Researcher: The target is a bacterial PhnB-like domain-containing protein: MLVLPSLSFYGRTEEALEFYRDALGAETTFLMRFADSPLAKETEASDRQLIFHATFRINETKFMATDVGYDDPDTDVSGSRVSFVLRLDSVQRATEMFEALADDGHIVLPLASSGFTSLYGVVTDRFGLSWKINVDKEGR

The starting design is a 70-residue minibinder: SKEDERITLEQLNINMYEFLVELYARRAREAGEEITEEVRERARKKARKKVKELAEELKEAVEKWLEENQ

In silico complex, binder last:
Amino acid sequence: MLVLPSLSFYGRTEEALEFYRDALGAETTFLMRFADSPLAKETEASDRQLIFHATFRINETKFMATDVGYDDPDTDVSGSRVSFVLRLDSVQRATEMFEALADDGHIVLPLASSGFTSLYGVVTDRFGLSWKINVDKEGR
Amino acid sequence: SKEDERITLEQLNINMYEFLVELYARRAREAGEEITEEVRERARKKARKKVKELAEELKEAVEKWLEENQ
């Protein structure tokens, strides 16, 4: 099992990456804008420069960052700024962990196929922390 | 590394799924539908189908990024 922090900046990811570079010595290791993704046509022209996905590191610690969700009108209700991605190779473990986290919590996305990975789900636990559970295809 | 590339591709597909779920739910709302669990499930089903359709194009975009940023 691998755990990775994922940060949501709601349109300000590029600004945040520059800030963390200057303040903390952060290094961007991958960056893709909506304009360079298959989602370009589904994105308003003025928003295509936003960050679809980025990775950065502070020393040996890796982070993910995204502007996905920037246009969600319900961000205050369902949005979080910090999430932990649990990358697993067991459907049984992932299902048990997801159900445990969902107990007295809030399911944002039901644990199901994402069309690419075997299972993906998003749950906010009873303490207000966001968990993104991912079972990859090598998790047979 | 190859493992880092695979994790990146997985996360890009997941981000695409999340974007499309919200997009399809928003389009249903803009078409006058009340956002019920049935509408949300329909949005998720459409998103899964679209992710499958776009997965190869996304892989090609990552390969292009890697060629340009080596």
């Amino acid at each position: 099992m691998l755990v990775l922090p994922s940060l949501s900046f709601y349109g300000r990811t590029e600004e945040a990456l520059e800030f963390y570079r200057d303040a903390l010595g952060a290094e961007t290791t991958f960056l893709m804008r909506f304009a360079d993704s298959p989602l370009a046509k589904e994105t308003e022209a003025s928003d295509r420069q936003l960050i679809f996905h980025a990775t950065f590191r502070i020393n040996e610690t890796k982070f993910m960052a995204t502007d996905v969700g920037y246009d969600d009108p319900d961000t205050d209700v369902s949005g979080s700024r910090v999430s932990f991605v649990l990358r697993l190779d067991s459907v049984q473990r992932a299902t048990e962990m997801f159900e445990a986290l969902a107990d007295d919590g809030h399911i944002v996305l039901p644990l199901a196929s994402s069309g690419f990975t075997s299972l993906y789900g998003v749950v906010t636990d009873r303490f207000g922390l966001s968990w993104k559970i991912n079972v990859d295809k090598e998790g047979r | 590394s190859k493992e880092d590339e695979r994790i990146t591709l997985e996360q890009l597909n997941i981000n695409m799924y999340e974007f499309l779920v919200e997009l399809y739910a928003r389009r249903a709302r803009e078409a006058g539908e009340e956002i019920t669990e049935e509408v949300r499930e329909r949005a998720r089903k459409k998103a899964r189908k679209k992710v499958k359709e776009l997965a190869e194009e996304l892989k090609e975009a990552v390969e292009k990024w890697l060629e340009e940023n080596q």

How does it sit?

Modeller: All structures and binding outcomes here are computed, not measured. The binder's first helix lies across the target's strands, meeting Phe52, His53 and Tyr120 and forming salt bridges with Arg87 and Lys132. Its second helix touches target loops around Pro38 and Gly115.

Researcher: Classify the effect on binding of these binder mutations: glutamine in place of Asp4, methionine in place of Glu10, tyrosine in place of Val21 and glutamate in place of Arg44.

Modeller: Predicted binding is greatly decreased. Positions 4 and 10 lose salt bridges to target Lys62 and Arg87, position 44 leaves target Leu109 and Pro110, and the binder shifts.

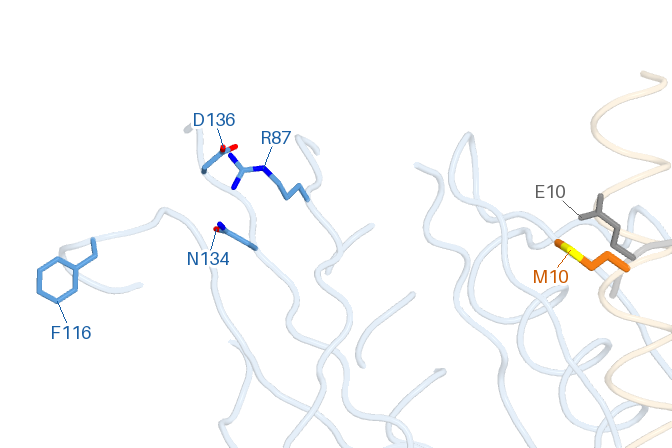
Methionine in place of Glu10 near target Arg87, with old side chain gray, new orange and target residues blue. Each close-up shows one of several predicted models, with close polar atoms joined by dashes; the description keeps to bonds found in a majority of the models.

Researcher: Do tyrosine in place of Glu10, serine in place of Leu12, methionine in place of Ile14 and glutamate in place of Arg44 improve affinity?

Modeller: No, predicted affinity is much poorer than the start's. Positions 10, 14 and 44 lose stable contact, serine keeps only target Phe52, and the binder moves.

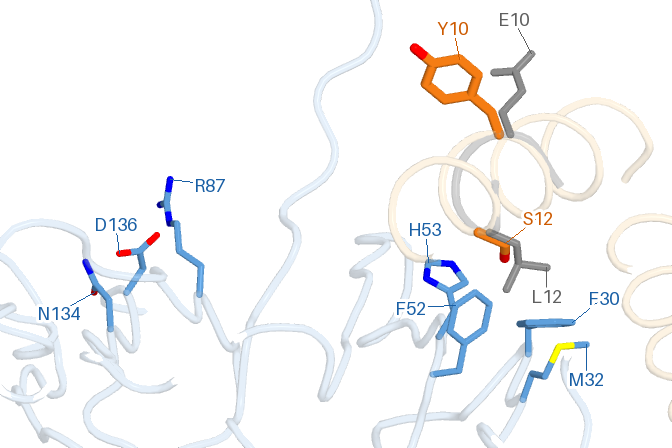
Serine in place of Leu12 and tyrosine in place of Glu10, near target Phe52 and Arg87.

Researcher: How would phenylalanine in place of Leu12, tryptophan in place of Tyr17 and alanine in place of Arg48 change the interaction?

Modeller: They are predicted to weaken it. The rings add contacts, but alanine largely releases the target's Ser113–Gly115 loop, and binder Glu10 loses its salt bridge.

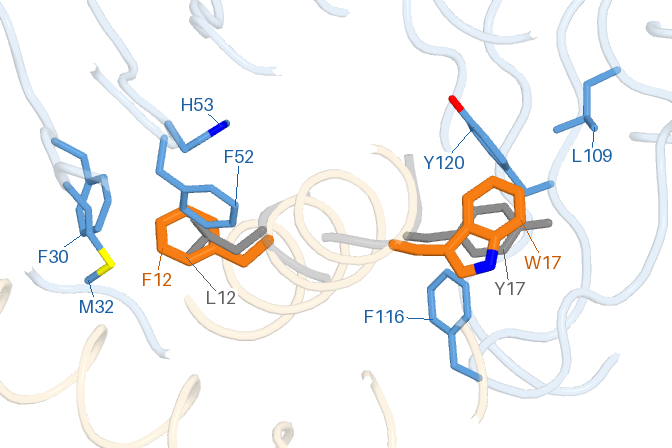
Tryptophan in place of Tyr17 and phenylalanine in place of Leu12, near target Tyr120 and Phe52.

Researcher: True or false: glutamate in place of Arg6, glycine in place of Leu12 and arginine in place of Asn15 would favor binding.

Modeller: False; predicted binding is about the same. Arg15 adds a hydrogen bond to target Ser6 and packing against Thr66 and Val68, perhaps offsetting the packing that glycine gives up.

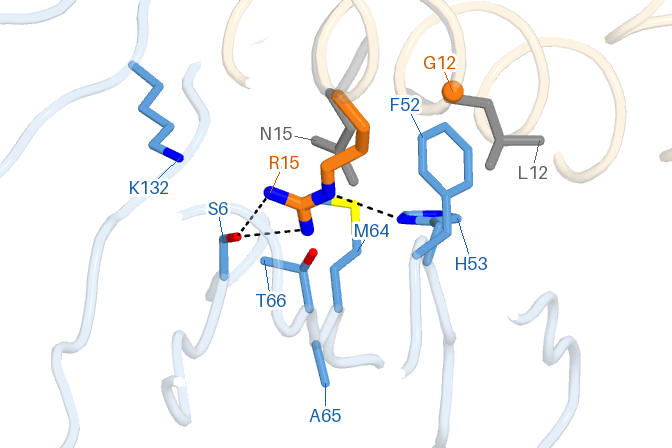
Arginine in place of Asn15 and glycine in place of Leu12, near target Ser6 and His53.

Researcher: Classify the effect of tyrosine in place of both Arg29 and Ala55, with alanine in place of Leu58.

Modeller: Computed binding is decreased. Neither tyrosine settles against the target, alanine only grazes target Pro38 where leucine packed, and the binder shifts.

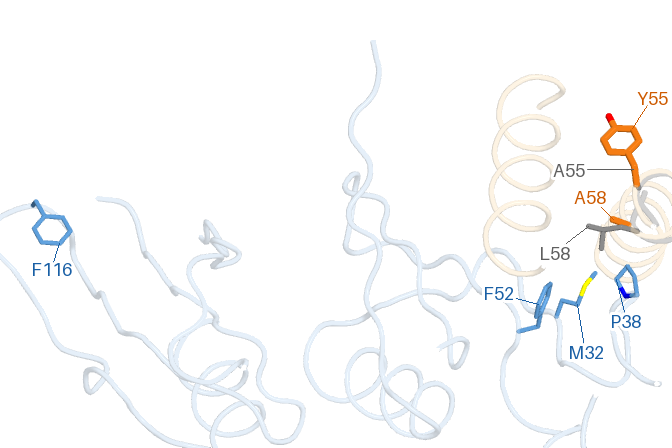
Alanine in place of Leu58 and tyrosine in place of Ala55, near target Pro38 and Phe116.

Researcher: Do arginine in place of Leu12, histidine in place of Arg48 and isoleucine in place of Leu58 improve affinity?

Modeller: No, modelled affinity is far poorer, although histidine hydrogen-bonds to target Ser113 and Gly115. Arg12 loses leucine's packing against target Phe30, Phe52 and His53, a patch that may resist burying a charge.

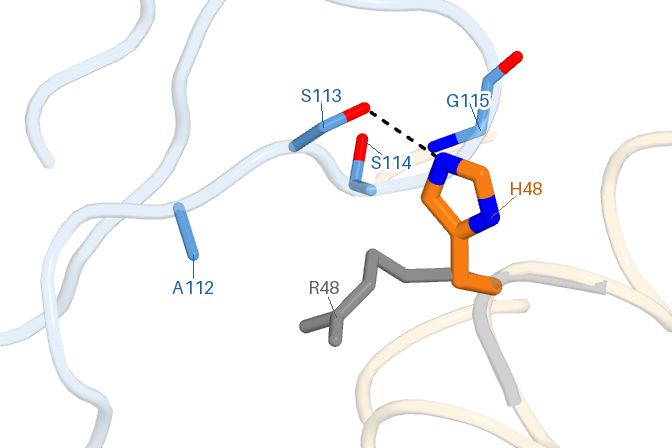
Histidine in place of Arg48, near target Ser113 and Gly115.

Researcher: How would tyrosine in place of Asn15, glycine in place of Glu22 and arginine in place of Lys50 change the interaction?

Modeller: They are predicted to strengthen it, making this the current lead. Position 15 trades hydrogen bonds with target Phe52 and His53 for one with Ser6, and packs against His53 and Thr66. Gly22 removes an acid beside target Asp72, probably easing repulsion, and its backbone bonds to target Thr75.

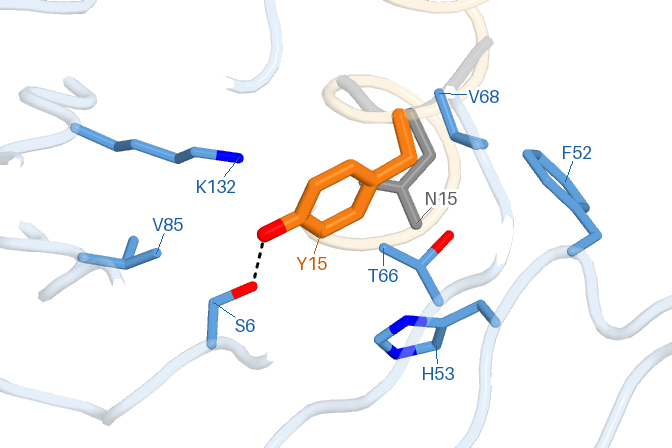
Tyrosine in place of Asn15, near target Ser6, His53 and Thr66.

Researcher: True or false: valine in place of Gln11, glycine in place of Leu12 and glutamate in place of both Arg48 and Lys52 would favor binding further.

Modeller: True, as modelled, so all four join the current lead. Glycine sheds packing, but binder Val11 and Thr8 now meet target His53, suggesting a closer fit there. Both glutamates keep contact with the target's loop at Ser114 and Gly115.

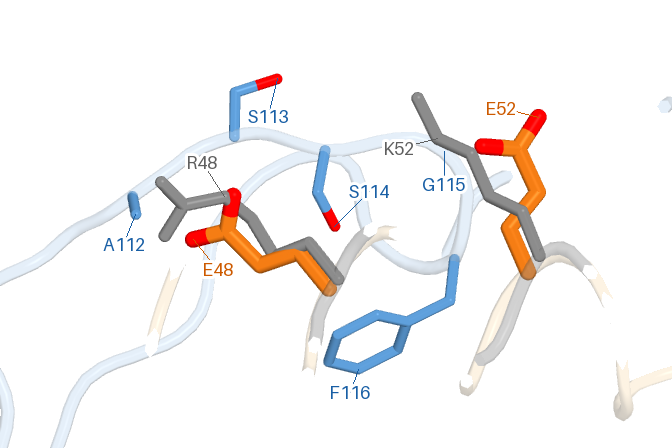
Glutamate in place of Arg48 and Lys52, near target Ser114 and Gly115.

Researcher: Classify the effect of glutamine in place of Asp4, leucine in place of Ala25 and glutamate in place of Lys59.

Modeller: Predicted binding is essentially unchanged. The salt bridge to target Lys62 and contacts with Thr75 disappear, so they seem dispensable.

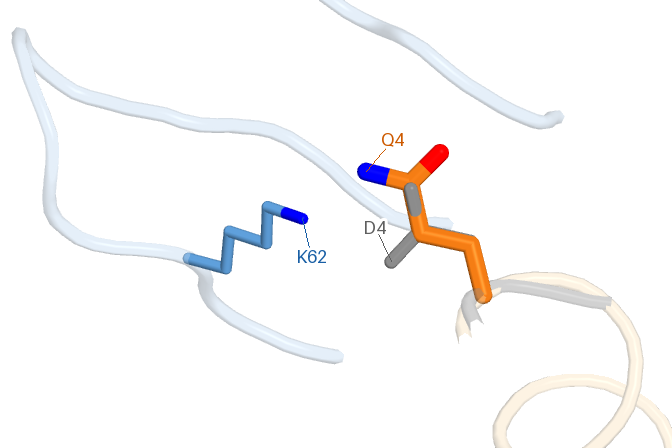
Glutamine in place of Asp4, near target Lys62.

Researcher: Do glutamine in place of Tyr15, asparagine in place of Tyr17, tryptophan in place of Phe19 and isoleucine in place of Leu54 improve on the current lead's affinity?

Modeller: No, expected affinity is much poorer. Gln15 loses target Ser6 and His53, while Asn17 loses target Leu109 and Tyr120. Smaller amides probably cannot cover the surfaces the rings did.

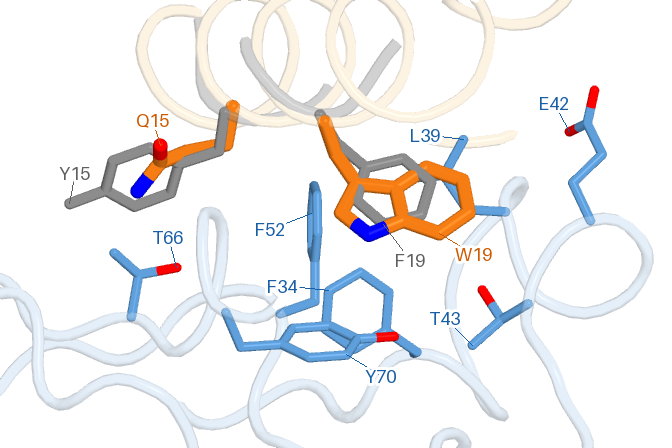
Tryptophan in place of Phe19 and glutamine in place of Tyr15, near target Phe34 and Phe52.

Researcher: How would isoleucine in place of Thr8, lysine in place of Arg29 and leucine in place of Ala61 change the interaction?

Modeller: The prediction is that they likely wouldn't. Isoleucine retains the backbone bond to target His53, lysine preserves salt bridges to Asp72 and Asp74, and leucine trades target Met32 for Ser37 and Pro38.

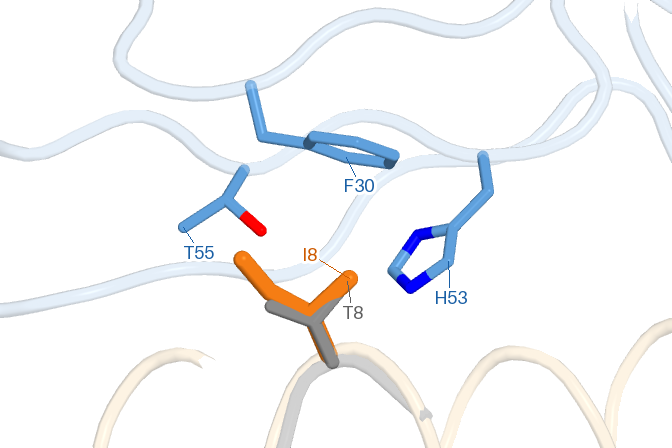
Isoleucine in place of Thr8, near target Phe30 and His53.

Researcher: True or false: leucine in place of both Ala25 and Ala61, with alanine in place of Glu67, would favor binding.

Modeller: False; computed binding is about equal. Contacts with target Thr75 go, Leu61 makes the same trade, and position 67 stays off the interface.

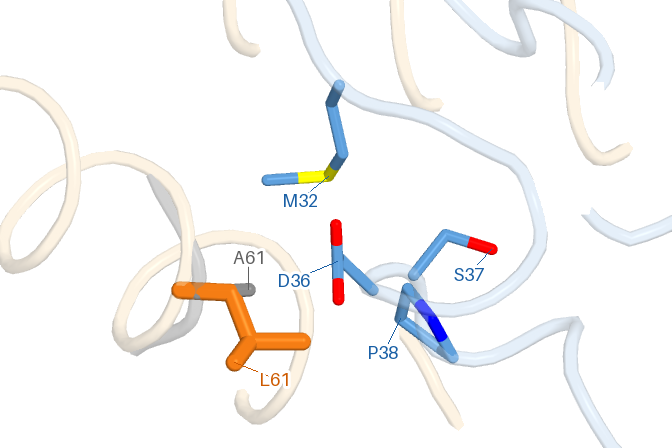
Leucine in place of Ala61, near target Met32 and Pro38.

Researcher: Classify the effect of isoleucine in place of Thr8, leucine in place of Ala25 and alanine in place of Glu30.

Modeller: Modelled binding is about unchanged. Position 8 still rests against target Phe30, losing target Thr75 again appears harmless, and binder position 30 has no lasting contact either way.

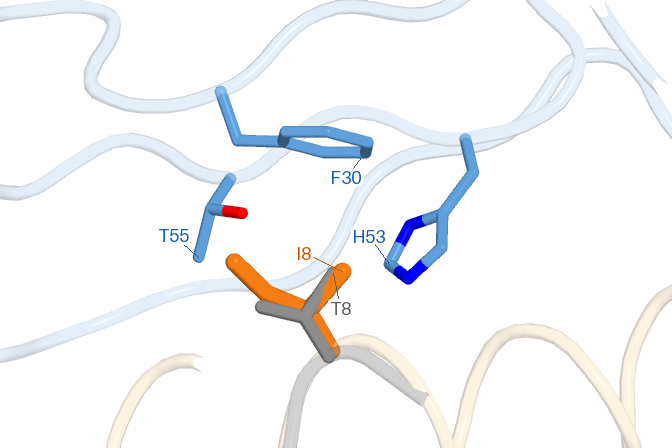
Isoleucine in place of Thr8, near target Phe30, His53 and Thr55.

Researcher: Do tyrosine in place of Glu10, isoleucine in place of Met16, glutamine in place of Glu18 and aspartate in place of Leu23 improve affinity?

Modeller: No, predicted affinity is far poorer. Tyrosine gains hydrogen bonds, but salt bridges to target Arg87 and Lys132 vanish. Asp23 also sits beside target Glu42 and Asp71, which probably repel it.

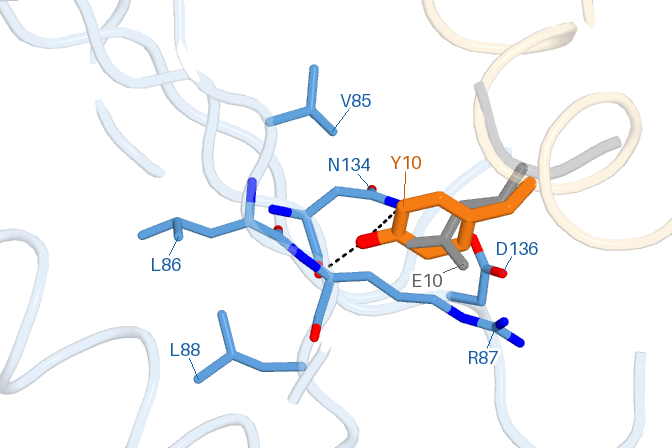
Tyrosine in place of Glu10, near target Arg87 and Asn134.

Researcher: How would tryptophan in place of Tyr17, glutamate in place of Arg26, leucine in place of Glu48 and tyrosine in place of Leu54 change the interaction?

Modeller: They are expected to weaken it greatly, despite added packing. Position 26 loses its salt bridge to target Asp71, and binder Glu10 and Glu18 lose hydrogen bonds to target Asn134 and Tyr120.

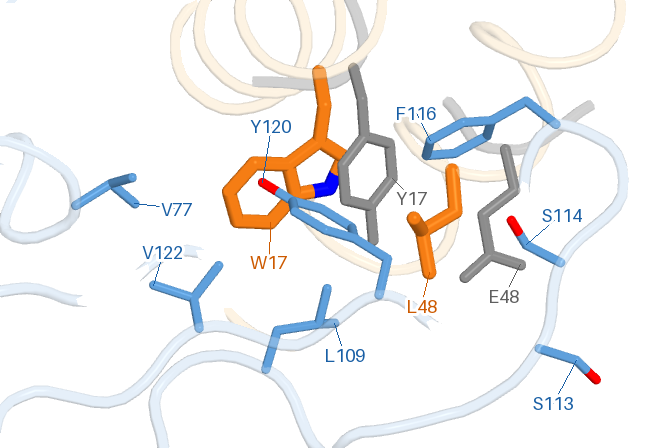
Tryptophan in place of Tyr17 and leucine in place of Glu48, near target Leu109 and Tyr120.

Researcher: True or false: isoleucine in place of Thr8, lysine in place of Arg29, arginine in place of Glu48 and leucine in place of Ala61 would favor binding.

Modeller: False; predicted binding hardly moves. Arg48 adds target Ala112 and Phe116, while position 29 loses its salt bridges in this trial. Glutamate at 48 therefore seems optional.

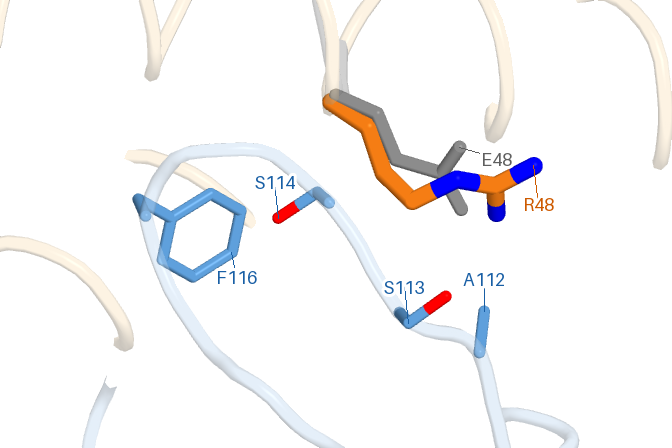
Arginine in place of Glu48, near target Ala112 and Phe116.

Researcher: Classify the effect of methionine in place of Arg6, glutamine in place of Glu10 and aspartate in place of Ala25.

Modeller: Computed binding is decreased. Glutamine still hydrogen-bonds to target Asn134 but cannot form the salt bridge to Arg87, suggesting that the charge matters. Contacts with target Thr75 and Val77 also go.

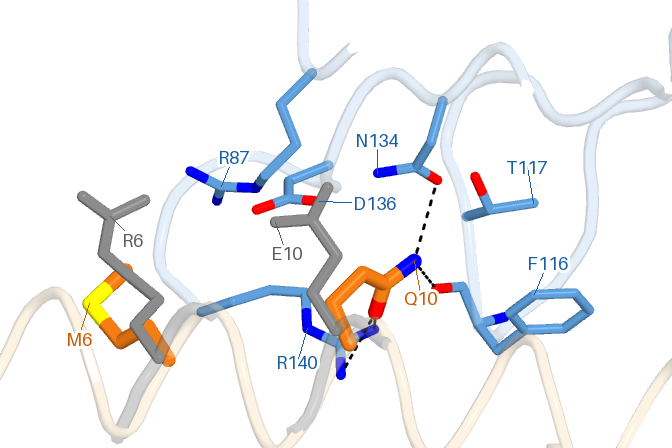
Glutamine in place of Glu10 and methionine in place of Arg6, near target Arg87 and Arg140.

Researcher: Do leucine in place of Arg6, tyrosine in place of Ile7, phenylalanine in place of Tyr17 and aspartate in place of Glu52 improve affinity?

Modeller: No, predicted affinity is poorer. Position 7 leaves target Arg87 for Leu2, Leu4 and Met64, and binder Glu3 loses its salt bridge to that arginine. Phe17 keeps tyrosine's partners, so its contacts don't explain the decline.

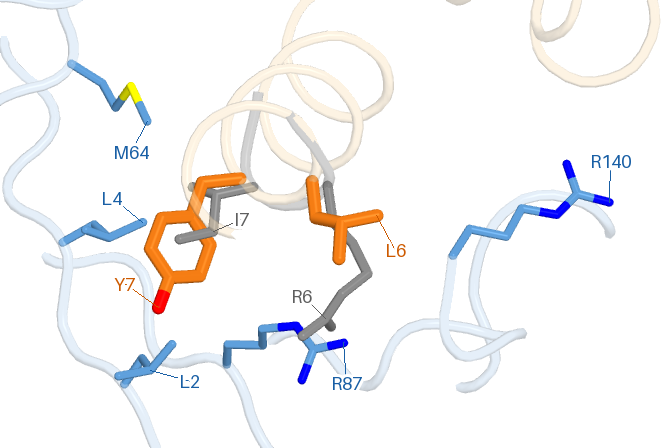
Tyrosine in place of Ile7 and leucine in place of Arg6, near target Leu4 and Arg87.

Researcher: Which design comes out best?

Modeller: The best predicted binder carries Val11, Gly12, Tyr15, Gly22, Glu48, Arg50 and Glu52 forward: SKEDERITLEVGNIYMYEFLVGLYARRAREAGEEITEEVRERARKKAEKRVEELAEELKEAVEKWLEENQ

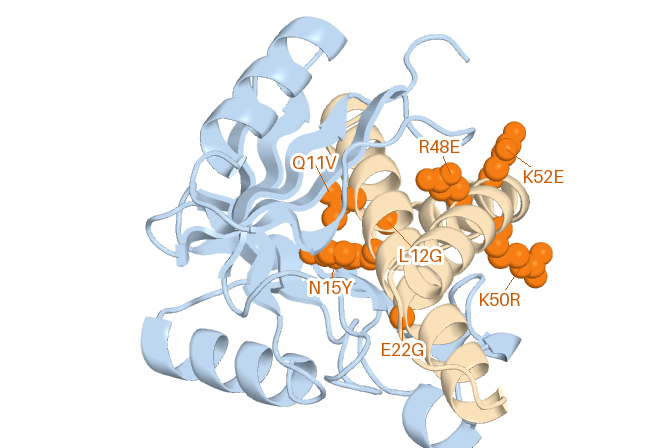
The final complex, with target pale blue, binder pale orange and side chains that differ from the start as orange spheres.

Researcher: What does this target want from a binder?

Modeller: Mutations come in groups, so individual roles are inferred. The predictions favor an interface carried by the first helix: tyrosine at 15 reaching target Ser6, valine at 11 with glycine at 12 beside target His53, and tyrosine at 17 against target Leu109 and Tyr120. They also favor glutamates at 10 and 18 facing target Arg87 and Lys132, with glycine at 22 and arginine at 26 along the target's acidic loop. On the second helix, they favor keeping the packing of Arg44 and Leu58.

They disfavor acids at 22, 23 or 26, arginine at 12, small amides replacing the two tyrosines, and extra packing gained at the cost of salt bridges to target Arg87.